# Fitting an antibody to the VlmS carrier domain

The target is the carrier domain of the nonribosomal peptide synthetase VlmS from Lecanicillium sp.

Target sequence: GSCRTTLGKVAADIFEMNVETLDWDMSFIQMGGDSILAIDFIVRCRDEGIWVDMMDLLTVDTLAELADSIDEQN

Starting antibody Fv, with heavy (HC) and light (LC) chains each numbered sequentially: VH: QVQLVQSGAEVKKPGASVKVSCKASGYTFSLHVMHWVRQAPGQGLEWMGWINVGNGKTNYAQKVQGRVTMTADTSTSTAYMDLRSLRSDDTAVYYCARPDPTGGFDVWGQGTTVTVSS VL: DIVMTQTPLSLSVTPGQPASISCKSSQSLDNSYGLILLYWYLQKPGQPPQLLIYEVSNRASGVPDRFSGSGSGTDFTLKISRVEAEDVGIYYCMQGIGLIFTFGQGTKVEIK

Backbone model:
Amino acid sequence: GSCRTTLGKVAADIFEMNVETLDWDMSFIQMGGDSILAIDFIVRCRDEGIWVDMMDLLTVDTLAELADSIDEQN
Amino acid sequence: QVQLVQSGAEVKKPGASVKVSCKASGYTFSLHVMHWVRQAPGQGLEWMGWINVGNGKTNYAQKVQGRVTMTADTSTSTAYMDLRSLRSDDTAVYYCARPDPTGGFDVWGQGTTVTVSS
Amino acid sequence: DIVMTQTPLSLSVTPGQPASISCKSSQSLDNSYGLILLYWYLQKPGQPPQLLIYEVSNRASGVPDRFSGSGSGTDFTLKISRVEAEDVGIYYCMQGIGLIFTFGQGTKVEIK
Repeated sequence: GSCRTTLGKVAADIFEMNVETLDWDMSFIQMGGDSILAIDFIVRCRDEGIWVDMMDLLTVDTLAELADSIDEQN
Repeated sequence: QVQLVQSGAEVKKPGASVKVSCKASGYTFSLHVMHWVRQAPGQGLEWMGWINVGNGKTNYAQKVQGRVTMTADTSTSTAYMDLRSLRSDDTAVYYCARPDPTGGFDVWGQGTTVTVSS
Repeated sequence: DIVMTQTPLSLSVTPGQPASISCKSSQSLDNSYGLILLYWYLQKPGQPPQLLIYEVSNRASGVPDRFSGSGSGTDFTLKISRVEAEDVGIYYCMQGIGLIFTFGQGTKVEIK
């Protein structure tokens, strides 16, 4: 969905990678995220109008599942 | 609207177990986390842990680690908290609560009173 | 674990007067990105808790503007500008760093 564009851009920026190499089957933690970087991610997404649940961000198995969770919350 | 409806009051003896249920409606249960919080008579709120309903991951408060198991059944949209080896100081009202995206617990169940008497 | 300490534990207020509740954490809740996971709840007699304030200073939906939150680091404050009879209950702060949640011990607010 449309939230994937924002999530992908923010993740790519935070982890300093190309958005096109992003593996949506990895978790935020598996990409190198932690609770501090999660705050960065959430703030950046909020600036784009997307509200990311920190519990979901840090606990779901994949970024794809995170996107599904966000799309459902609306 | 989002609702959390909990099972009824329980009276238990020391050494027994209790399993409290929390039925969710009004949102996609399988995509979110559920918290459990308890409150002993005349005491403050005590966070017990959370479960990610979608993948079964849990994190428990240190005080109850080893005695608690949190589970969920997505087919019935019901979360469960199982507390074993009950002691008198487990007498409390047990709440389930759902976080909103800010992390605040915005929807709470009505509470389940568990009384452990010797 | 982060310990949350509230003062006072009990507060008796004349209707229409202000009230202030302090919450101190055992370590700083600050971060480089400015989003602080500090929350306030009110538990009215016989009811489950209800969220009042999220992220230090933002009022939850339906919460009157006489409630305000502030603070940073280890020191946080909830203020009620004019206490009403419906504000009676126990107020709790909560933090959520590291996906571990801890509540303060509570502040009982009564009308005298």

All structures and effects on binding are computed, not measured.

## The LC loops and the interface edges

LC Glu55 forms a salt bridge with target Arg46. Judge the LC E55Y variant: does predicted binding drop?

Yes, it drops. Tyrosine only grazes target Arg46 and Trp51, and the lost charge pairing is the likely cost. The starting design remains the baseline, the best so far, on which each variant is built.

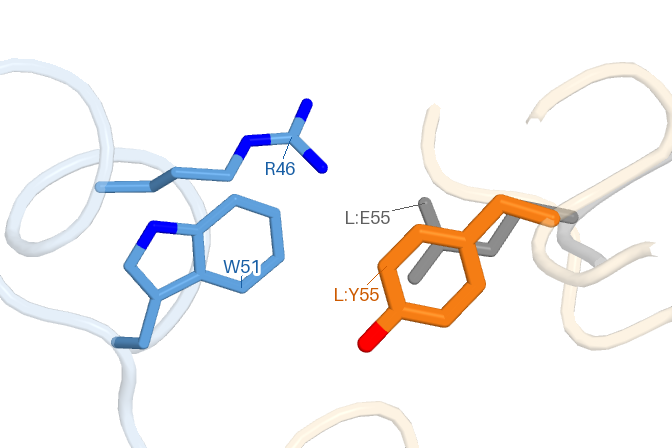
LC E55Y beside target Arg46 and Trp51, with the old side chain gray, the new one orange and target residues blue. In every panel, a dashed line is a polar contact in that particular model; the text follows the consensus of the predictions, so the two can differ.

HC Thr28 hydrogen-bonds to target Glu72, and HC Asn55 contacts target Thr59 and Asp61. LC Tyr33 covers target Ile36, Ile39 and Asp40, and LC Phe101 meets target Met55. Say we introduce HC T28R and N55S with LC Y33G and F101I: gain, loss or no real change?

No real change is predicted, so the baseline stays. The tyrosine's packing disappears, but new contacts, including a hydrogen bond from the HC Val33 backbone to target Asp56, may compensate.

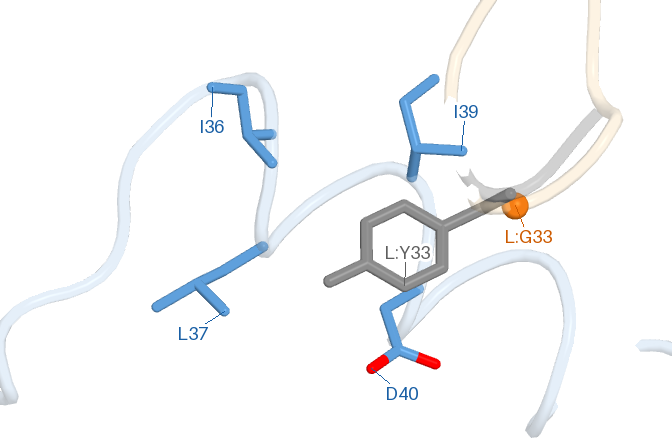
LC Y33G beside target Ile36, Leu37, Ile39 and Asp40.

## Around target Val43 and Met55

LC Leu35 rests against target Val43. Is the LC L35W variant expected to bind worse?

Yes, far worse. No reliable complex emerges, so there are no new contacts to inspect. The indole may be too bulky to sit against this helix.

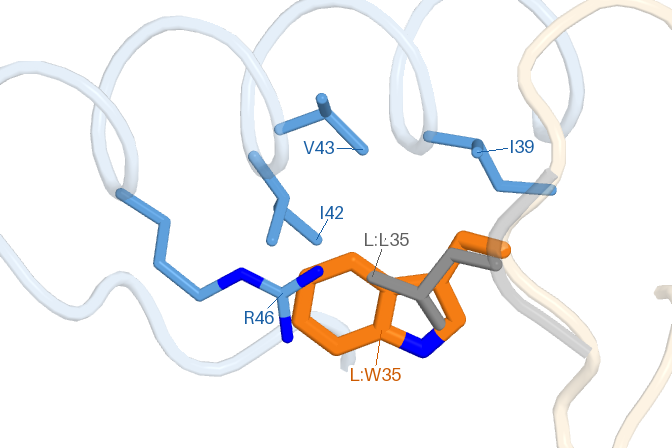
LC L35W beside target Ile39, Ile42, Val43 and Arg46.

HC Val33 touches target Met55. Does HC V33W improve or worsen predicted binding?

It worsens it greatly, leaving the antibody's placement uncertain. A space suited to compact valine probably cannot hold tryptophan.

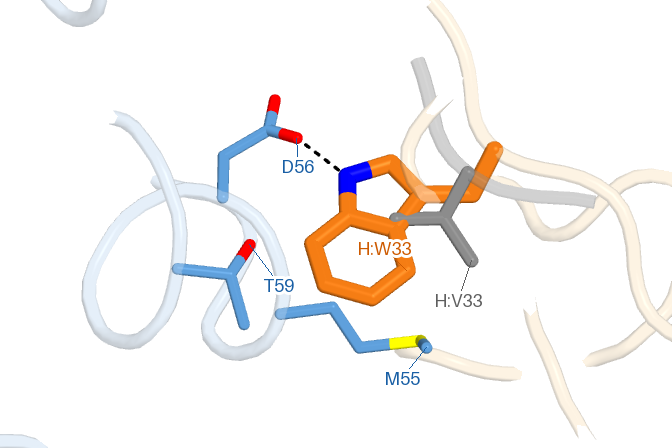
HC V33W beside target Met55, Asp56 and Thr59.

LC L35Q replaces the leucine on target Val43 with a polar side chain of similar size. Does it raise binding?

It doesn't; predicted binding falls sharply, with no dependable binding mode. Together with the tryptophan result, this suggests that the site needs both modest size and nonpolar character.

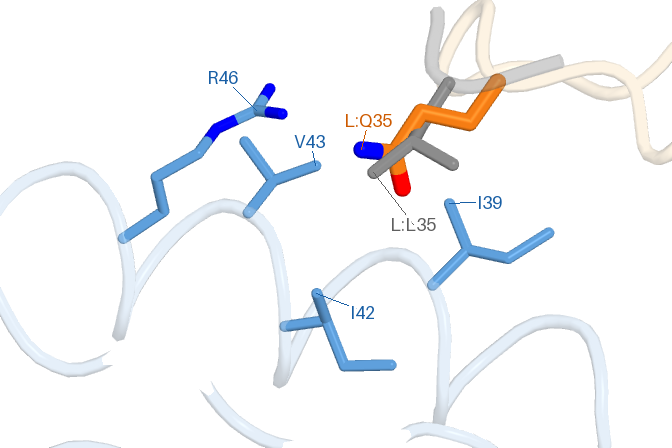
LC L35Q beside target Ile39, Ile42, Val43 and Arg46.

LC Leu99 lies against target Met55 and Leu58. True or false: relative to the baseline, LC L99R favors binding?

False; it is predicted to strongly disfavor binding. The structure is uncertain, but burying a charge against these nonpolar side chains is a plausible penalty.

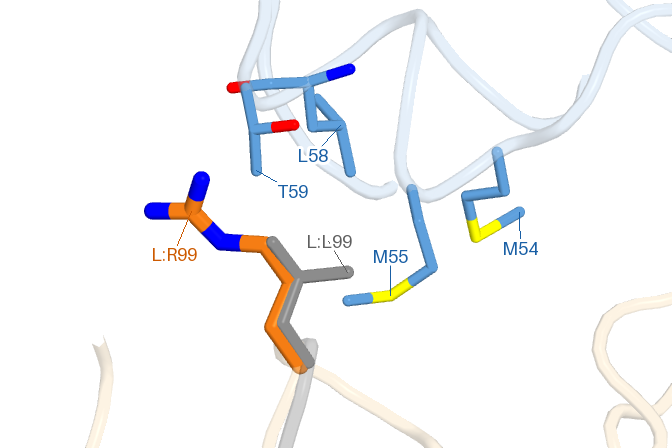
LC L99R laid onto the baseline's pose, near target Met54, Met55, Leu58 and Thr59.

## The HC loops along target Asp53 to Val60

HC Asn52 touches and hydrogen-bonds to target Thr59. Judge HC N52R: does predicted binding drop?

No, it climbs, and this variant becomes the baseline. Arginine keeps the Thr59 bond, reaches target Val60 and forms a salt bridge with target Asp56. Its length and charge seem to suit this acidic surface. The backbones of HC Pro101 and Gly103 also gain hydrogen bonds to target Asp53, though some LC packing is lost.

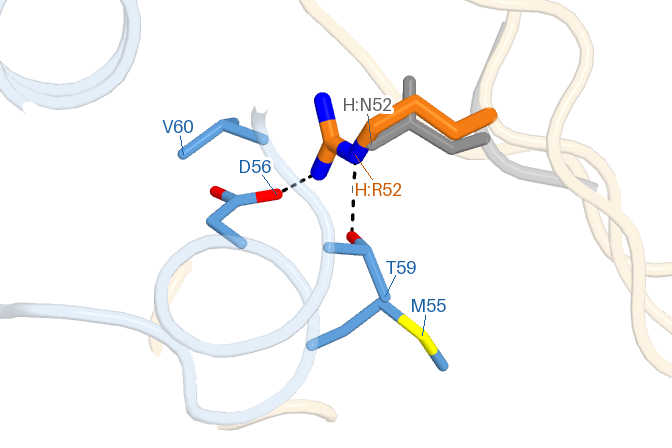
HC N52R beside target Met55, Asp56, Thr59 and Val60.

HC Gly103 now bonds through its backbone to target Asp53. Say we introduce HC G103N: gain, loss or no real change?

A predicted loss. Asparagine only brushes the target, and the backbone bonds from HC 101 and 103 to target Asp53 vanish. With these neighbors, the loop may need glycine's small size or flexibility.

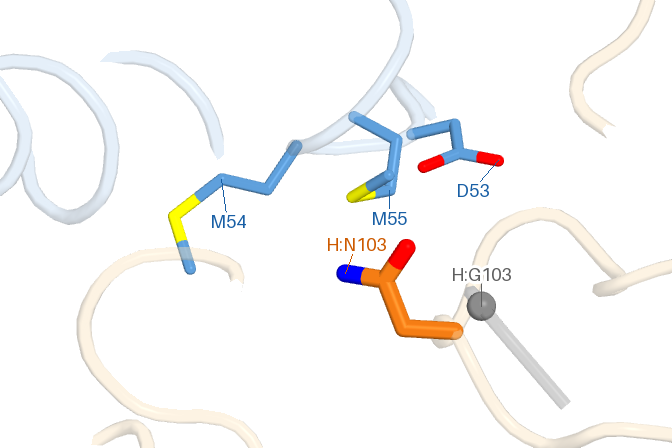
HC G103N beside target Asp53, Met54 and Met55.

## Across both chains

HC Gly103 bonds to target Asp53, while LC Tyr33, Leu35 and Glu55 line the target helix from Ile39 to Arg46. Is a variant with HC G103S and LC Y33W, L35F and E55D expected to bind worse?

Yes, far worse. Serine bonds to target Asp53 and the new rings touch more of the helix, but the shorter aspartate loses the salt bridge to target Arg46, and HC Pro101 loses its backbone bond. These losses may outweigh the added packing, though no mutation is isolated.

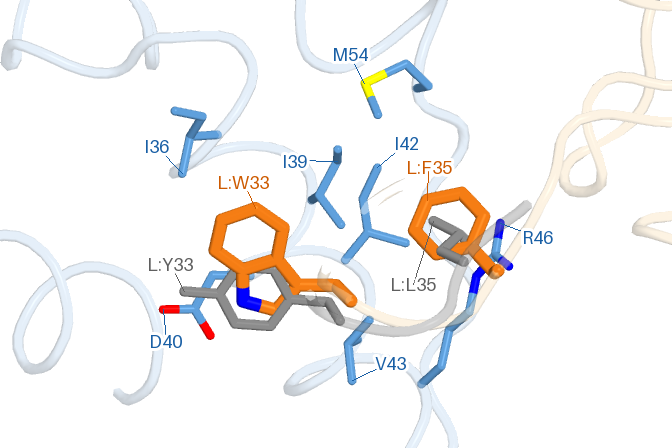
LC Y33W and L35F near target Ile36, Ile39, Asp40, Ile42, Val43 and Met54.

HC Thr28 bonds to target Glu72, HC His35 grazes target Met55, LC Tyr54 touches target Trp51, and LC Glu55 pairs with target Arg46. Do HC T28H and H35R with LC Y54N and E55S improve or worsen predicted binding?

They worsen it greatly, and no trustworthy structure results. Removing the glutamate again is one suspect, and placing a charge near target Met55 is another.

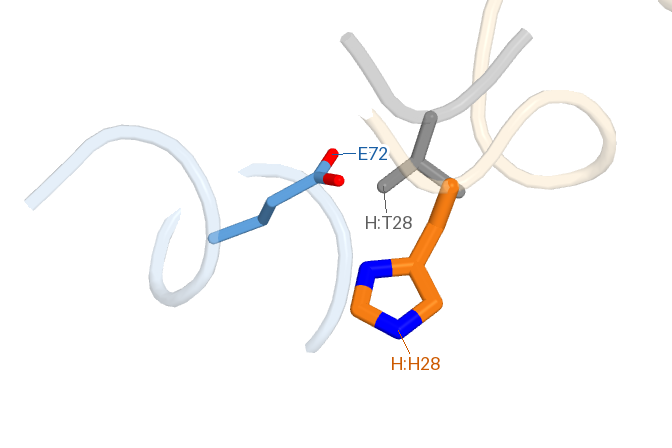
HC T28H beside target Glu72.

HC Arg52 pairs with target Asp56, HC Asn55 bonds to target Thr59 and Asp61, HC Thr102 touches target Trp51, and LC Leu35 meets target Ile39 and Ile42. Do HC R52E, N55Y and T102I with LC L35Y raise binding?

They don't; predicted binding falls steeply and the pose is unresolved. Repulsion between the new glutamate and target Asp56 may contribute.

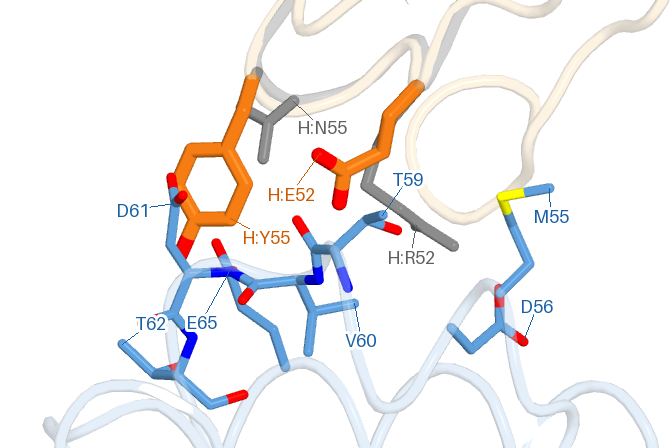
HC R52E and N55Y laid onto the baseline's pose, near target Asp56, Thr59, Asp61 and Glu65.

HC Arg52 pairs with target Asp56, and HC Pro101 contacts target Trp51, Asp53 and Gln73. LC Asn31 touches target Ile39, while LC Asp30 has no lasting contact. True or false: HC R52N and P101N with LC D30V and N31K favor binding?

False; predicted binding is much weaker, with no reliable pose. Restoring asparagine presumably gives up arginine's gain, but the other mutations may share the blame.

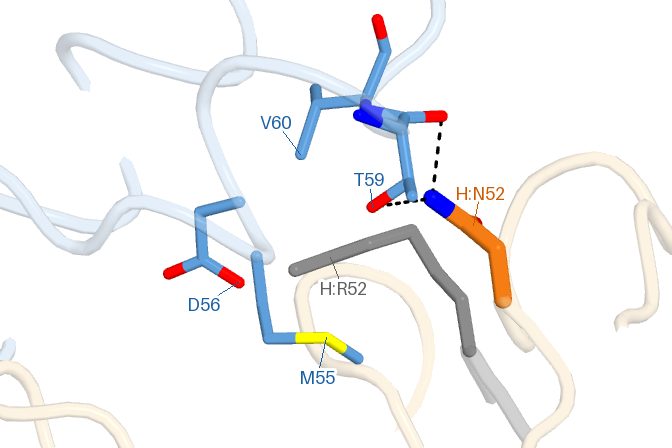
HC R52N beside target Met55, Asp56, Thr59 and Val60.

## HC 52, HC 55 and the surrounding loops

HC Arg52 pairs with target Asp56, bonds to target Thr59 and touches target Val60. Judge HC R52K, which keeps the charge: does predicted binding drop?

Yes, it drops sharply. Lysine retains the salt bridge but loses the Thr59 hydrogen bond, and the HC backbone bonds to target Asp53 also disappear. Charge alone seems insufficient: arginine's broad guanidinium group can engage several partners at once.

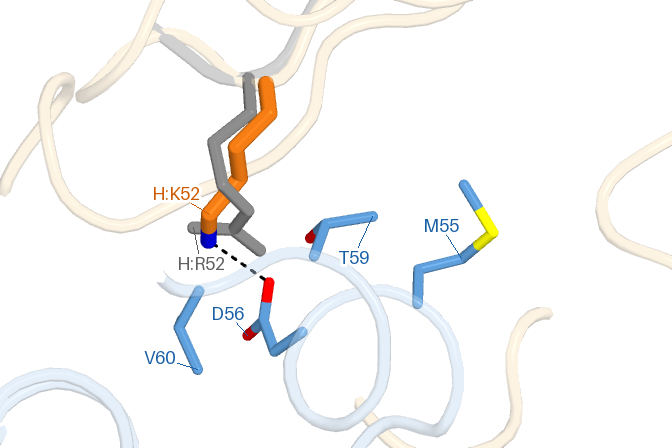
HC R52K beside target Met55, Asp56, Thr59 and Val60.

HC Thr28 bonds to target Glu72, and HC Asn55 to target Thr59 and Asp61. LC Leu35 meets target Ile39 and Ile42, and LC Tyr54 meets target Trp51. Say we introduce HC T28S and N55Y with LC L35I and Y54H: gain, loss or no real change?

A large predicted loss, although some of these mutations look conservative. Without a dependable structure, contacts cannot explain it.

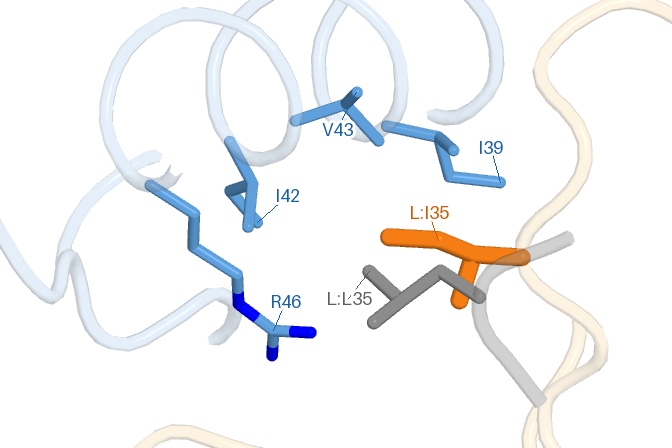
LC L35I beside target Ile39, Ile42, Val43 and Arg46.

HC His32 contacts target Glu72 and Gln73, HC Asn55 bonds to target Thr59 and Asp61, HC Asp100 grazes target Asp53 and Gln73, and LC Leu99 touches target Met55 and Leu58. Is a variant with HC H32I, N55K and D100Y plus LC L99V expected to bind worse?

Yes, far worse. Valine keeps leucine's partners and tyrosine adds packing, but the hydrogen bonds from HC 32 and 55 are gone, which may account for the fall.

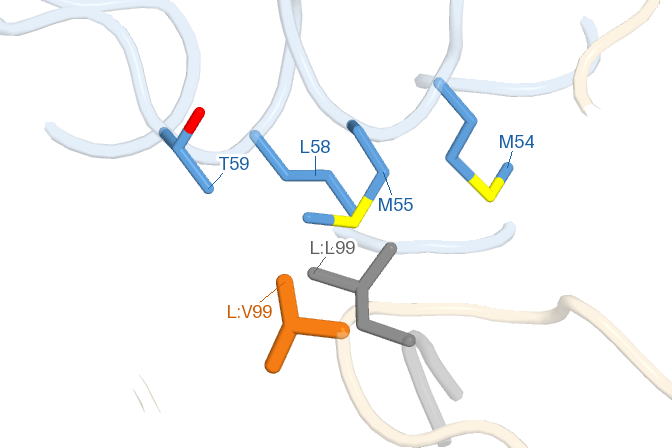
LC L99V beside target Met54, Met55, Leu58 and Thr59.

## The third HC loop and its neighbors

HC Arg52 pairs with target Asp56, HC Gly103 bonds to target Asp53, and HC Thr102 and LC Tyr54 touch target Trp51. Do HC R52T, T102V and G103H with LC Y54M improve or worsen predicted binding?

They worsen it greatly, leaving the geometry in doubt. Threonine cannot replace arginine's salt bridge, which is probably part of the reason.

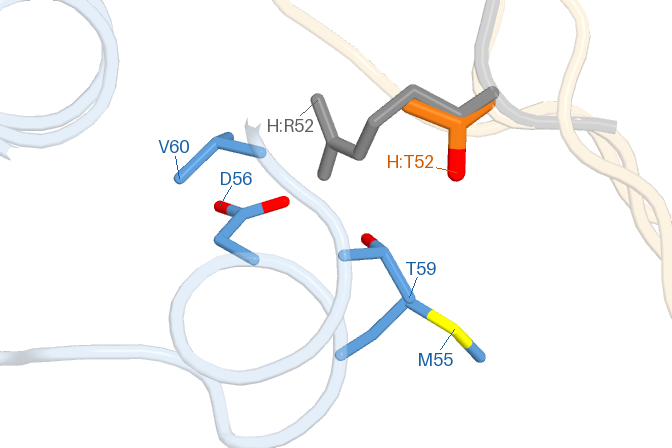
HC R52T laid onto the baseline's pose, near target Met55, Asp56, Thr59 and Val60.

HC Asp100 grazes target Asp53 and Gln73, while HC Pro101 lies against target Trp51 and Gln73 and, like HC Gly103, bonds to target Asp53. LC Ile100 makes no lasting contact. Do HC D100L, P101K and G103N with LC I100T raise predicted binding?

They do, and all are carried into the baseline. The HC Leu100 backbone bonds to target Gln73, HC Lys101 to that residue's backbone, and HC Asn103 to the backbone of target Met54. HC His32 gains a bond to target Asp56. Since G103N alone is unfavorable, its altered neighbors may let the loop accommodate it, but no single mutation can take the credit.

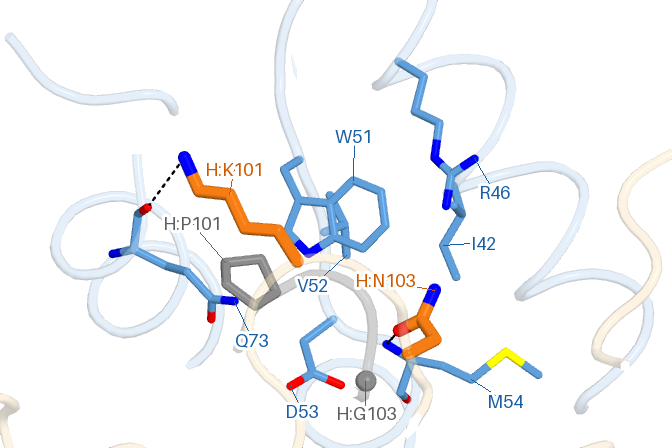
HC P101K and G103N near target Trp51, Asp53, Met54 and Gln73.

HC Asn55 bonds to target Thr59 and Asp61, and HC Arg98 grazes target Gln73. LC Tyr33 covers target Ile36, Ile39 and Asp40, and LC Glu55 pairs with target Arg46. True or false: HC N55H and R98Y with LC Y33N and E55Q favor binding?

False; they are predicted to strongly disfavor it. Histidine bonds to target Glu65 and the new tyrosine to target Gln73, but this apparently cannot offset losing the Arg46 salt bridge and the HC Asn55 bonds.

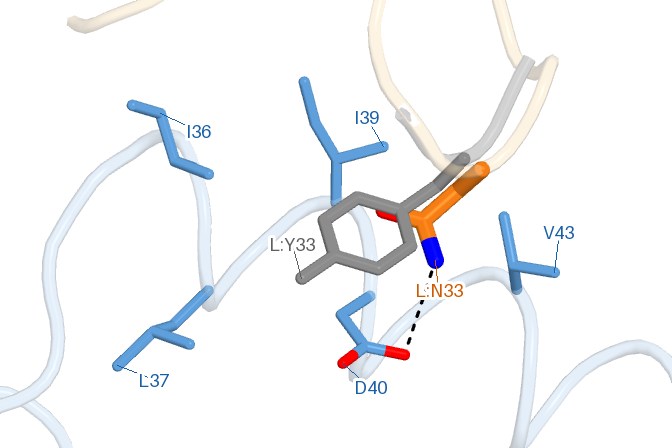
LC Y33N beside target Ile36, Ile39, Asp40 and Val43.

## The whole interface

The best design carries HC N52R, D100L, P101K and G103N plus LC I100T. It is predicted to bind far better than the starting design, with a confidently modelled interface.

Final sequence: VH: QVQLVQSGAEVKKPGASVKVSCKASGYTFSLHVMHWVRQAPGQGLEWMGWIRVGNGKTNYAQKVQGRVTMTADTSTSTAYMDLRSLRSDDTAVYYCARPLKTNGFDVWGQGTTVTVSS VL: DIVMTQTPLSLSVTPGQPASISCKSSQSLDNSYGLILLYWYLQKPGQPPQLLIYEVSNRASGVPDRFSGSGSGTDFTLKISRVEAEDVGIYYCMQGIGLTFTFGQGTKVEIK

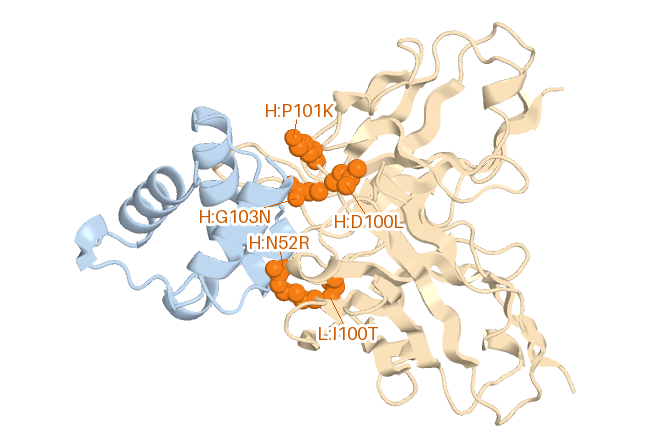
The final complex, with the target pale blue, the antibody pale orange and mutated side chains as orange spheres.

The predictions favor arginine at HC 52, where it finally reaches target Asp56, Thr59, Glu65 and Ser69; lysine is no substitute. They favor glutamate at LC 55, opposite target Arg46, and moderately sized nonpolar side chains on the hydrophobic patches: HC Val33 and LC Leu99 at target Met55, and LC Leu35 at target Ile39 and Val43.

Evidence from combined mutations is less direct, but supports hydrogen-bonding side chains at HC His32 and Asn55, and keeping HC Leu100, Lys101 and Asn103 together to engage target Gln73 and Met54.

The predictions argue against bulky rings at HC 33 or LC 35, polar or charged replacements at LC 35 or 99, and trading salt bridges or hydrogen bonds for extra packing.